# Side-chain replacements in an antibody Fv modelled against NADH dehydrogenase subunit E

Target, NADH dehydrogenase subunit E from Roseobacteraceae: MKRMMAAASAGLVLTLGACIAPPEGVNPEDVQEYKLAAASIGCEMATEADFQPVELQAGLTREQSTGITSYLLSKGEAERLPGGGVKLTTGACS

Starting Fv: VH: QVQLVQSGAEVKKPGASVKVSCKAFGYNFPISETHWVRQAPGQGLEWVGWIFPLDGLTNYAQKFQGRVTMTRDTSISTAYMELSRLRSDDTAVYYCARLPAEYILDSIWGQGTMVTVSS VL: DIQMTQSPSSVSASVGDRVTIACRASESIDDDLNWYQQRPGKAPQLLIYAASNLASGVPSRFSGSGSGTDFTLTINSLQPEDFATYYCQQYYTENVTFGGGTKLEIK

Folding the sequences together gives this model.
């Protein structure tokens, strides 16, 4: 139904100066819990109604959730949704 | 409550710059595009561009390329639009907005910021 | 850029009338079209998203139809509060464009 041209992912547009470390206070297990929680709702998070259950399930604050999202985006393990939101593309979401 | 609150009216001389702020409340600001749309007196809506606050990626209408800069500070949920080398036909109300898209099914508009450019 | 052409540019109608406003895209945009109402001195408000879906809180006398290049906003049984300017807007591309607007005047 709805057609969105994905940005050329080869592209590259997102990468200048990206920091690859997870946010402070976030360990690898938190990142894994975030990924599992996101998969449980279908891997796409655009609205408050999408983020709240993921954060609750993973035991994360909004600040931590945002930091993990930024980290995954910088690693190419998530992508922006046109207009807003993110989609995870790794783990159970691949 | 979900809203966008903009900075106050500005009066500028031709050749100056203006920077308008837009503070977001009640939604996940970093992961939603913030759009800027202007409206000259008695005229229609004109899209200026958007910023994705999480990574700062911007997309500008070609008409404004080279004169507009959009920035943000995610720590205070605030987007900014700066327009340089102002001329009288830049006189308009400038809105920030979250617009509907495939995964965003509503819209939120700021109250608008009047920018008047006159000698 | 995708050009959005609205017609008519203005229309006068009476309370109770049915009003139809057209929006044409210069190339196919599937159903990636929003409609807004703007009352004098106010920010625009969403009426219709994705060509045909009524936004929350919008009266059922408003409806949208179309896909591809030709789209229509319809107001059934026009009310005095419907005096406003109406805009279409595409989001098929990352470069958003608006139609030129249709001013609805109540006789």
């Amino acid at each position: 139904m709805k057609r969105m041209m994905a940005a050329a992912s080869a592209g590259l547009v997102l990468t200048l100066g990206a920091c690859i470390a997870p946010p402070e206070g976030v360990n690898p297990e938190d990142v894994q819990e975030y990924k599992l929680a996101a998969a449980s709702i279908g891997c796409e998070m655009a609205t408050e109604a999408d983020f709240q259950p993921v954060e609750l399930q993973a035991g994360l604050t909004r600040e931590q959730s945002t930091g993990i999202t930024s980290y995954l985006l910088s690693k190419g393990e998530a992508e922006r949704l046109p207009g807003g939101g993110v989609k995870l593309t790794t783990g159970a979401c691949s | 409550q979900v809203q966008l609150v903009q900075s106050g009216a500005e009066v500028k001389k031709p050749g100056a710059s203006v920077k308008v702020s837009c503070k977001a409340f009640g939604y996940n600001f970093p992961i939603s595009e913030t759009h800027w749309v202007r409206q000259a007196p008695g005229q229609g809506l004109e899209w200026v561009g958007w910023i994705f606050p999480l990574d700062g990626l911007t997309n500008y209408a070609q008409k404004f390329q080279g004169r507009v800069t959009m920035t943000r500070d995610t720590s205070i949920s605030t987007a900014y639009m700066e327009l340089s080398r102002l001329r009288s036909d830049d006189t308009a109300v400038y809105y920030c907005a979250r617009l509907p898209a495939e995964y965003i099914l509503d819209s939120i508009w700021g109250q608008g910021t009047m920018v008047t450019v006159s000698s | 850029d995708i050009q959005m052409t609205q017609s008519p540019s203005s229309v006068s109608a009476s309370v109770g009338d049915r009003v139809t406003i057209a929006c044409r895209a210069s190339e196919s945009i599937d159903d990636d079209l929003n409609w807004y109402q703007q009352r004098p001195g106010k920010a625009p408000q969403l009426l219709i998203y994705a060509a045909s879906n009524l936004a929350s809180g919008v009266p059922s006398r408003f409806s949208g139809s179309g896909s591809g290049t030709d789209f229509t906003l319809t107001i059934n049984s026009l009310q005095p509060e419907d005096f406003a300017t109406y805009y279409c807007q595409q989001y098929y591309t990352e470069n958003v464009t608006f139609g030129g607007g249709t001013k609805l005047e109540i006789k």

The starting heavy chain lay across target helices (F51, T66, T69, S70, L73), strands (R80, G85) and loops (E44, A46, G83), while the light chain reached target K2. Numbering is sequential along each chain. Binding was never measured, and all structures and outcomes below were computed.

## The heavy-chain loops around target G83

The first mutant combined heavy-chain A101N and E102P in CDR-H3. A101 had grazed target P82 and G83, and E102 had rested against target K2. The predicted effect was a tighter hold on the target.

N101 packed against target G83 and hydrogen-bonded to its backbone, while heavy-chain E33 gave up a similar bond. P102 only brushed target P82. An amide plausibly suited the accessible backbone of a glycine, although neither replacement was tested alone. Both were carried forward in the incumbent, the best design so far.

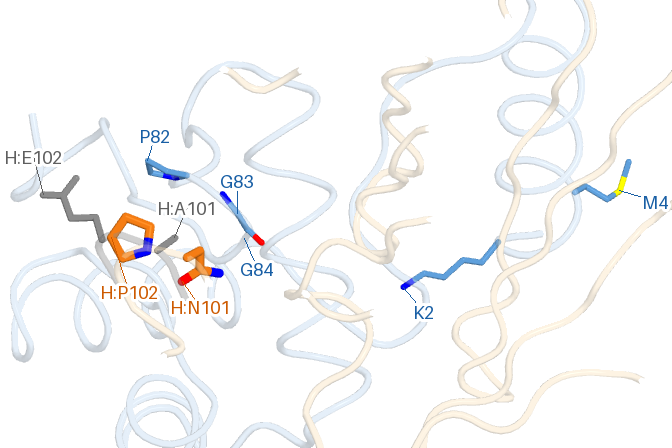
Heavy-chain A101N and E102P, with old side chains in gray, new ones in orange, and target K2, P82, G83 and G84 in blue. Each close-up shows one of several predicted models, with close polar atoms joined by dashes; the discussion ignores those that don't recur across predictions.

Heavy-chain E33S altered a CDR-H1 residue that lay against target G83 and shared a backbone-to-backbone hydrogen bond with it. With this replacement, affinity was predicted to fall sharply. S33 lacked that bond and merely skimmed target G83 and G84, suggesting that the glutamate side chain had helped keep the backbones aligned.

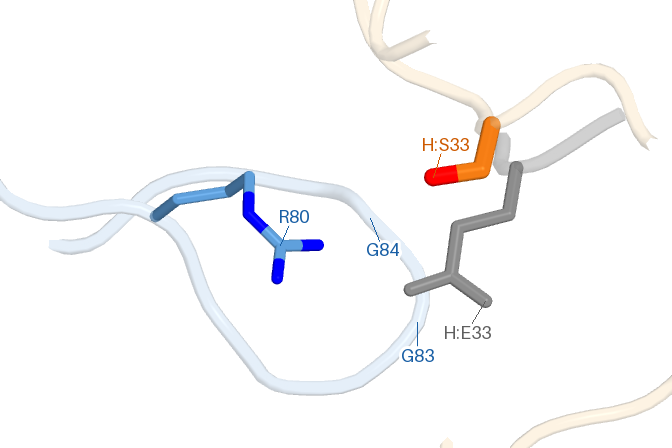
Heavy-chain E33S beside target R80, G83 and G84.

Heavy-chain E33Y revisited that contact with target G83, together with F52H in CDR-H2, where the phenylalanine had leaned on target R80 and G84. For modelled binding, the pair was very harmful.

H52 hydrogen-bonded to target R80 and the G84 backbone, and Y33 packed against target G83 and G84. However, heavy-chain positions 33 and 101 both lost their hydrogen bonds to target G83, which may have outweighed the gains.

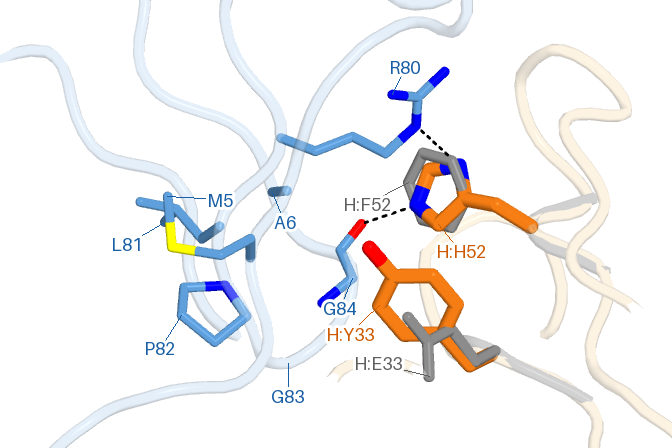
Heavy-chain E33Y and F52H along target R80 to G84.

Heavy-chain N28D and N101T replaced asparagines that had, respectively, touched target E48 and hydrogen-bonded to target G83. This mutant was expected to bind much less avidly than the incumbent. D28 added a salt bridge to target R62, whereas T101 stayed against target G83 without the hydrogen bond. Threonine may have been too short to make it, though D28 could also have been responsible for the decline.

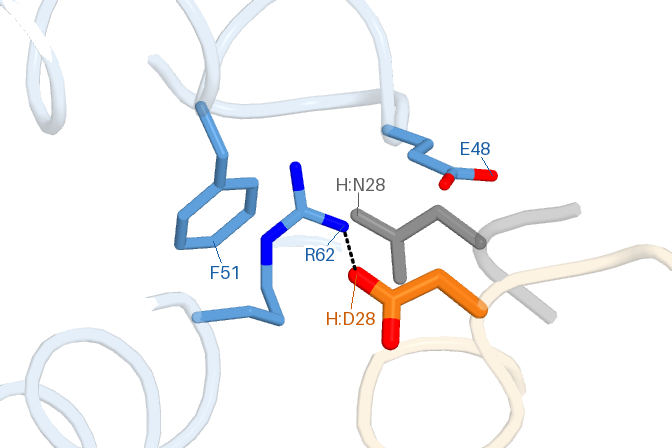
Heavy-chain N28D near target E48, F51 and R62.

## The surface around target R80 and P82

Heavy-chain L57Y exchanged a CDR-H2 leucine that rested on target R80. Predicted affinity was lower than the incumbent's. Y57 lay against the same arginine, and heavy-chain E33 regained its earlier bond to the target G83 backbone, so the contacts did not explain the loss.

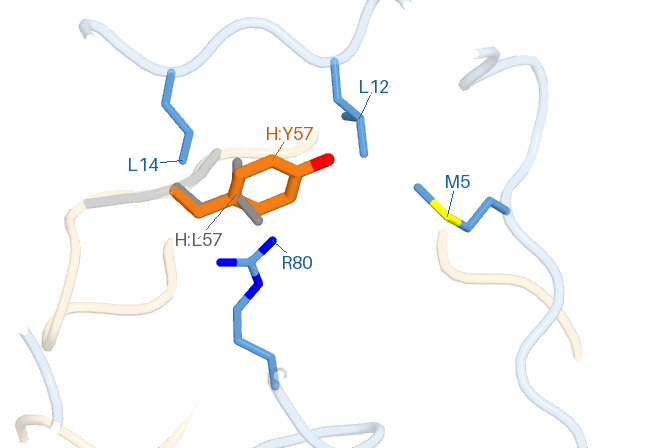
Heavy-chain L57Y with target M5, L12, L14 and R80.

Heavy-chain P102W and light-chain E94D changed residues in slight contact with target P82 and R80, respectively. The computed hold on the target became far looser. The mutant could not be placed reliably, leaving its contacts unknown. Exchanging a rigid proline for bulky tryptophan may have disturbed CDR-H3, but its effect was not isolated.

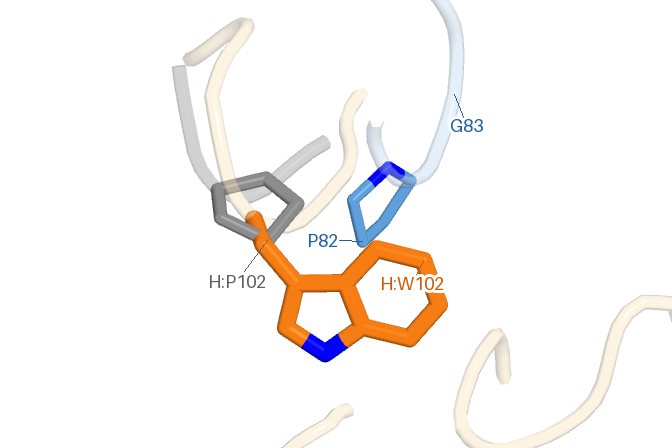
Heavy-chain P102W beside target P82 and G83.

In heavy-chain S32R with D55G, the serine had grazed target G83 and G84, and the aspartate target L73 and R80. With both replacements, affinity was expected to drop steeply. No dependable binding geometry emerged. Arginine might have crowded the target loop, or glycine might have slackened CDR-H2.

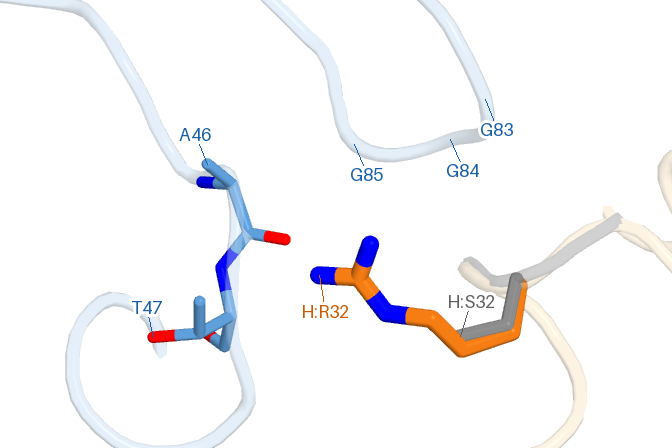
Heavy-chain S32R near target A46, T47 and G83 to G85.

## The light chain and CDR-H3, facing the target's N-terminus and E44

Light-chain Y91S and T93S altered CDR-L3 residues with no persistent target contact. For predicted binding, the pair was beneficial, and both joined the incumbent.

S91 lightly touched target M1, K2 and R3, and S93 brushed R3. Light-chain D32 gained a hydrogen bond to the target K2 backbone, while heavy-chain L54 lost its packing with target L73. The smaller side chains perhaps made room for the target's N-terminus.

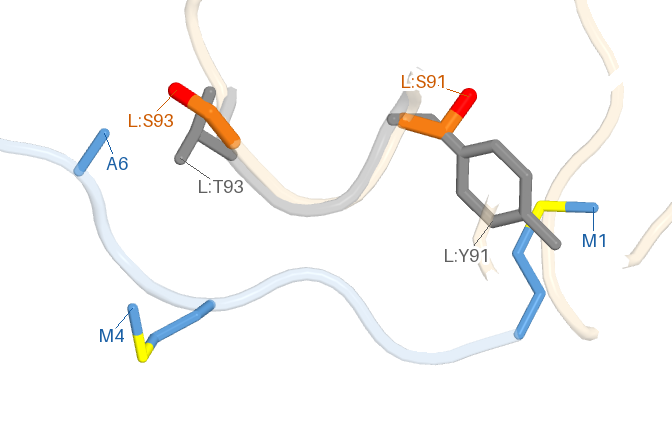
Light-chain Y91S and T93S with target M1, M4 and A6.

Heavy-chain Y103G removed a side chain that had hydrogen-bonded to target E44 and lain against E44, A46 and L81. The mutant was predicted to bind far less avidly than the incumbent. Its position on the target was uncertain. Glycine presumably could not reach those partners and may have made CDR-H3 more flexible.

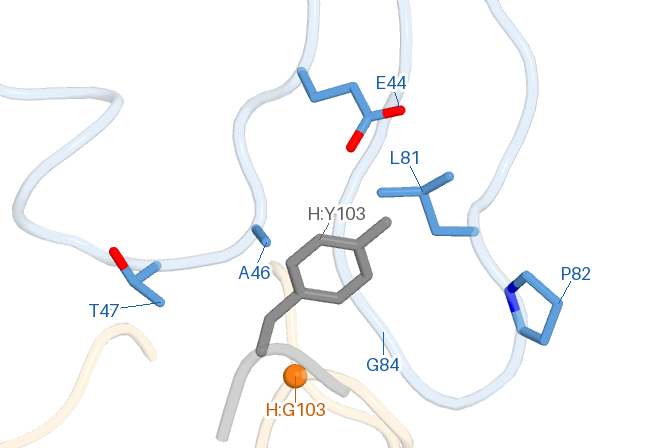
Heavy-chain Y103G among target E44, A46, T47 and L81.

Heavy-chain P100A was paired with light-chain D32Y in CDR-L1. P100 had made no lasting contact, whereas D32 had touched target M1 and bonded to the K2 backbone. Computed affinity was much lower than the incumbent's.

Neither new residue engaged the target steadily. Heavy-chain I31 and F52 lost contact with target A46 and V86, respectively, and heavy-chain L54 traded a backbone hydrogen bond with target S70 for packing with L73. Either replacement may therefore have unsettled the wider interface.

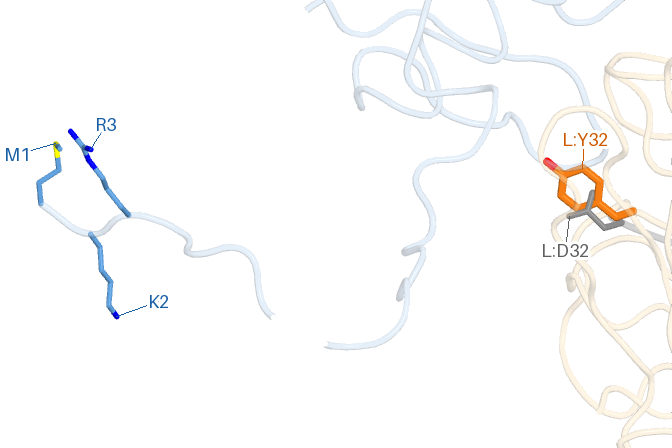
Light-chain D32Y beside target M1, K2 and R3.

Heavy-chain N28D was next combined with heavy-chain P102G. N28 had skimmed target E48, F51, R62 and T66, and P102 by now rested on target M1. The modelled hold was much looser, and the complex had no trustworthy arrangement. Both mutants lacking this proline fared badly, consistent with a need for loop rigidity, but so did both carrying D28.

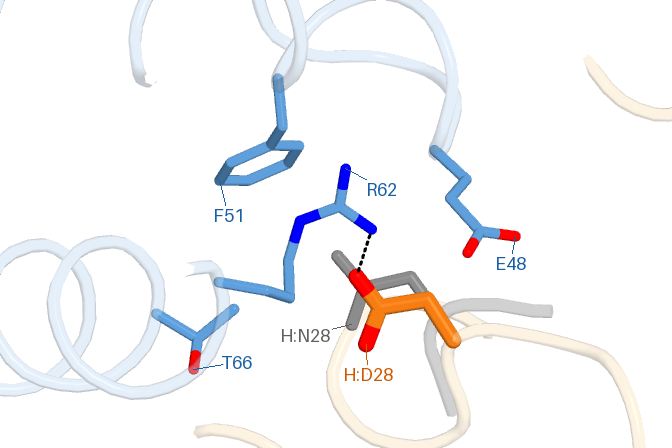
Heavy-chain N28D with target E48, F51, R62 and T66.

Heavy-chain Y103K replaced the tyrosine that contacted target E44, A46 and L81. With lysine there, affinity was predicted to rise, and this mutant became the incumbent.

K103 formed a salt bridge with target E44 and packed against A46 and T47. The binder shifted, losing the hydrogen bonds from heavy-chain L54 to target S70 and from light-chain D32 to target K2. Unlike glycine, lysine probably preserved the tyrosine's reach while adding a complementary charge.

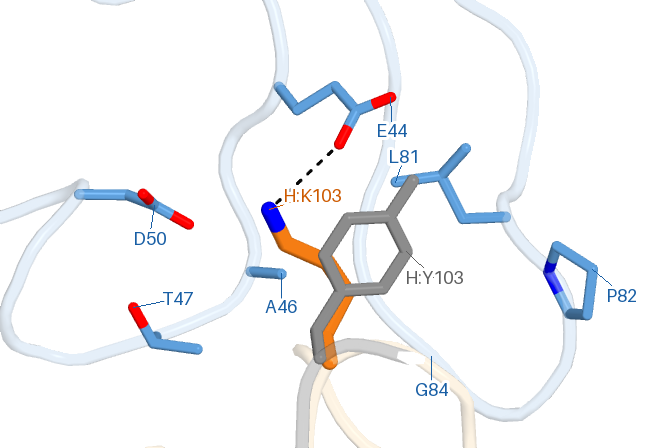
Heavy-chain Y103K among target E44, A46, T47 and D50.

## The edge of CDR-H2 and the base of CDR-H3

Heavy-chain L57Y was tried on this incumbent, in which the leucine still lay against target R80. Predicted binding suffered severely. Y57 kept that contact, but the binder moved, gaining hydrogen bonds from heavy-chain E33 to target G83 and from the light-chain S91 backbone to target R3. The larger ring may have fitted poorly, although the contacts showed no clear cause.

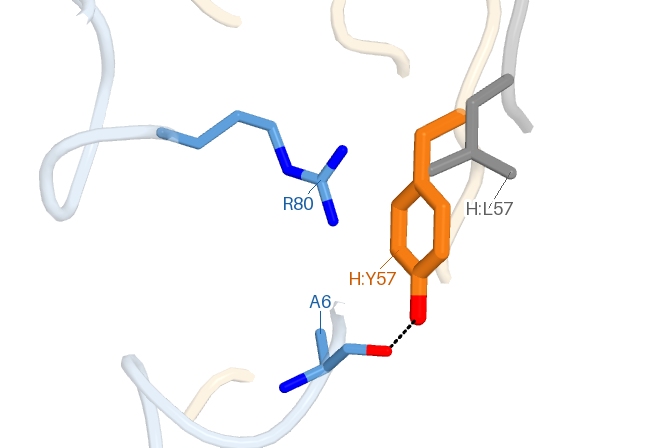
Heavy-chain L57Y near target A6 and R80.

Heavy-chain L57Y, at the same contact with target R80, was then combined with light-chain E94D, at a position now without a steady partner. The mutant was expected to bind less avidly than the incumbent. Y57 again met target R80, heavy-chain E33 again gained its bond to target G83, and D94 remained unengaged. Every mutant carrying Y57 had lost ground, pointing to the tyrosine as the likelier cause.

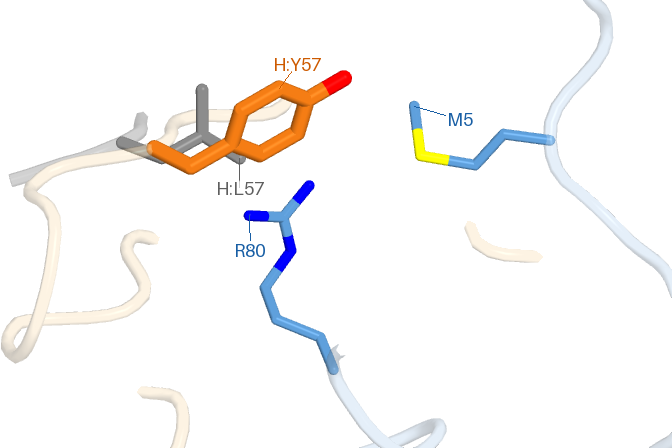
Heavy-chain L57Y with target M5 and R80.

Heavy-chain S107A changed a residue at the base of CDR-H3 with no stable target contact. Predicted affinity was similar, and the incumbent was retained. A107 also lacked a partner, so the hydroxyl probably mattered little.

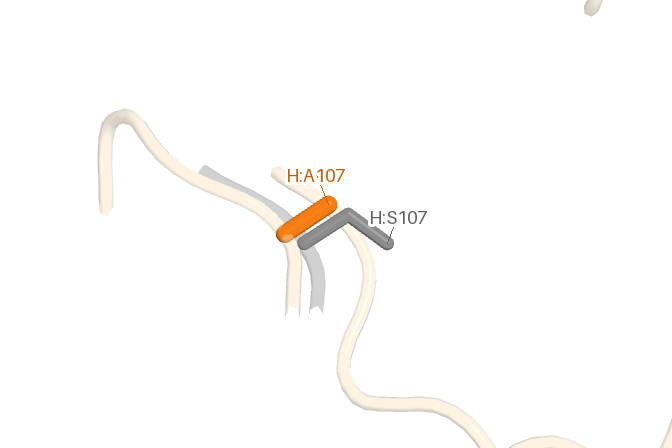
Heavy-chain S107A, with no target residue near enough to be drawn.

## The assembled interface

The best design carried heavy-chain A101N, E102P and Y103K with light-chain Y91S and T93S. It was predicted to bind far better than the starting Fv, and its interface was modelled with confidence.

Final Fv: VH: QVQLVQSGAEVKKPGASVKVSCKAFGYNFPISETHWVRQAPGQGLEWVGWIFPLDGLTNYAQKFQGRVTMTRDTSISTAYMELSRLRSDDTAVYYCARLPNPKILDSIWGQGTMVTVSS VL: DIQMTQSPSSVSASVGDRVTIACRASESIDDDLNWYQQRPGKAPQLLIYAASNLASGVPSRFSGSGSGTDFTLTINSLQPEDFATYYCQQSYSENVTFGGGTKLEIK

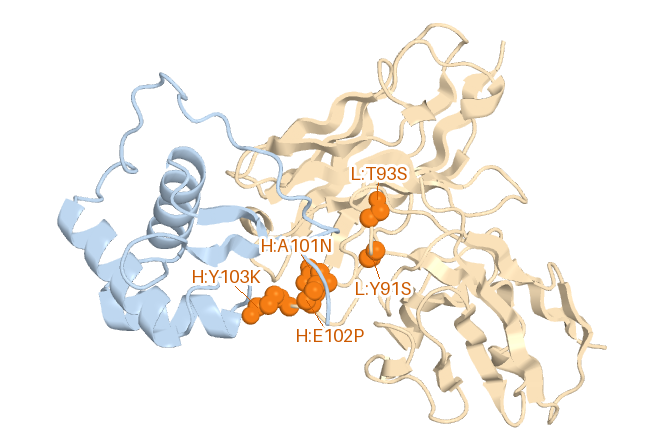
The final complex, with the target in pale blue, the binder in pale orange and the replaced side chains as orange spheres.

The predictions favored an interface carried by the heavy chain. At its center, heavy-chain E33 and N101 hydrogen-bonded to the target G83 backbone, and heavy-chain I31 bonded to target G85 while covering A46 and F51. Heavy-chain position 103 did best with a long, positive side chain facing target E44. Among the other heavy-chain residues, nonpolar P30 and L54 covered target T66, T69 and S70, while F52 and L57 flanked target R80 and acidic D55 formed a salt bridge with it. Proline at heavy-chain 102 and serines at light-chain 91 and 93 were favored, though only in paired replacements.

The predictions disfavored serine at heavy-chain 33, tyrosine at 57 and glycine at 103. They also argued against trading the hydrogen bonds that heavy-chain E33 and N101 retained with target G83 for new polar contacts elsewhere.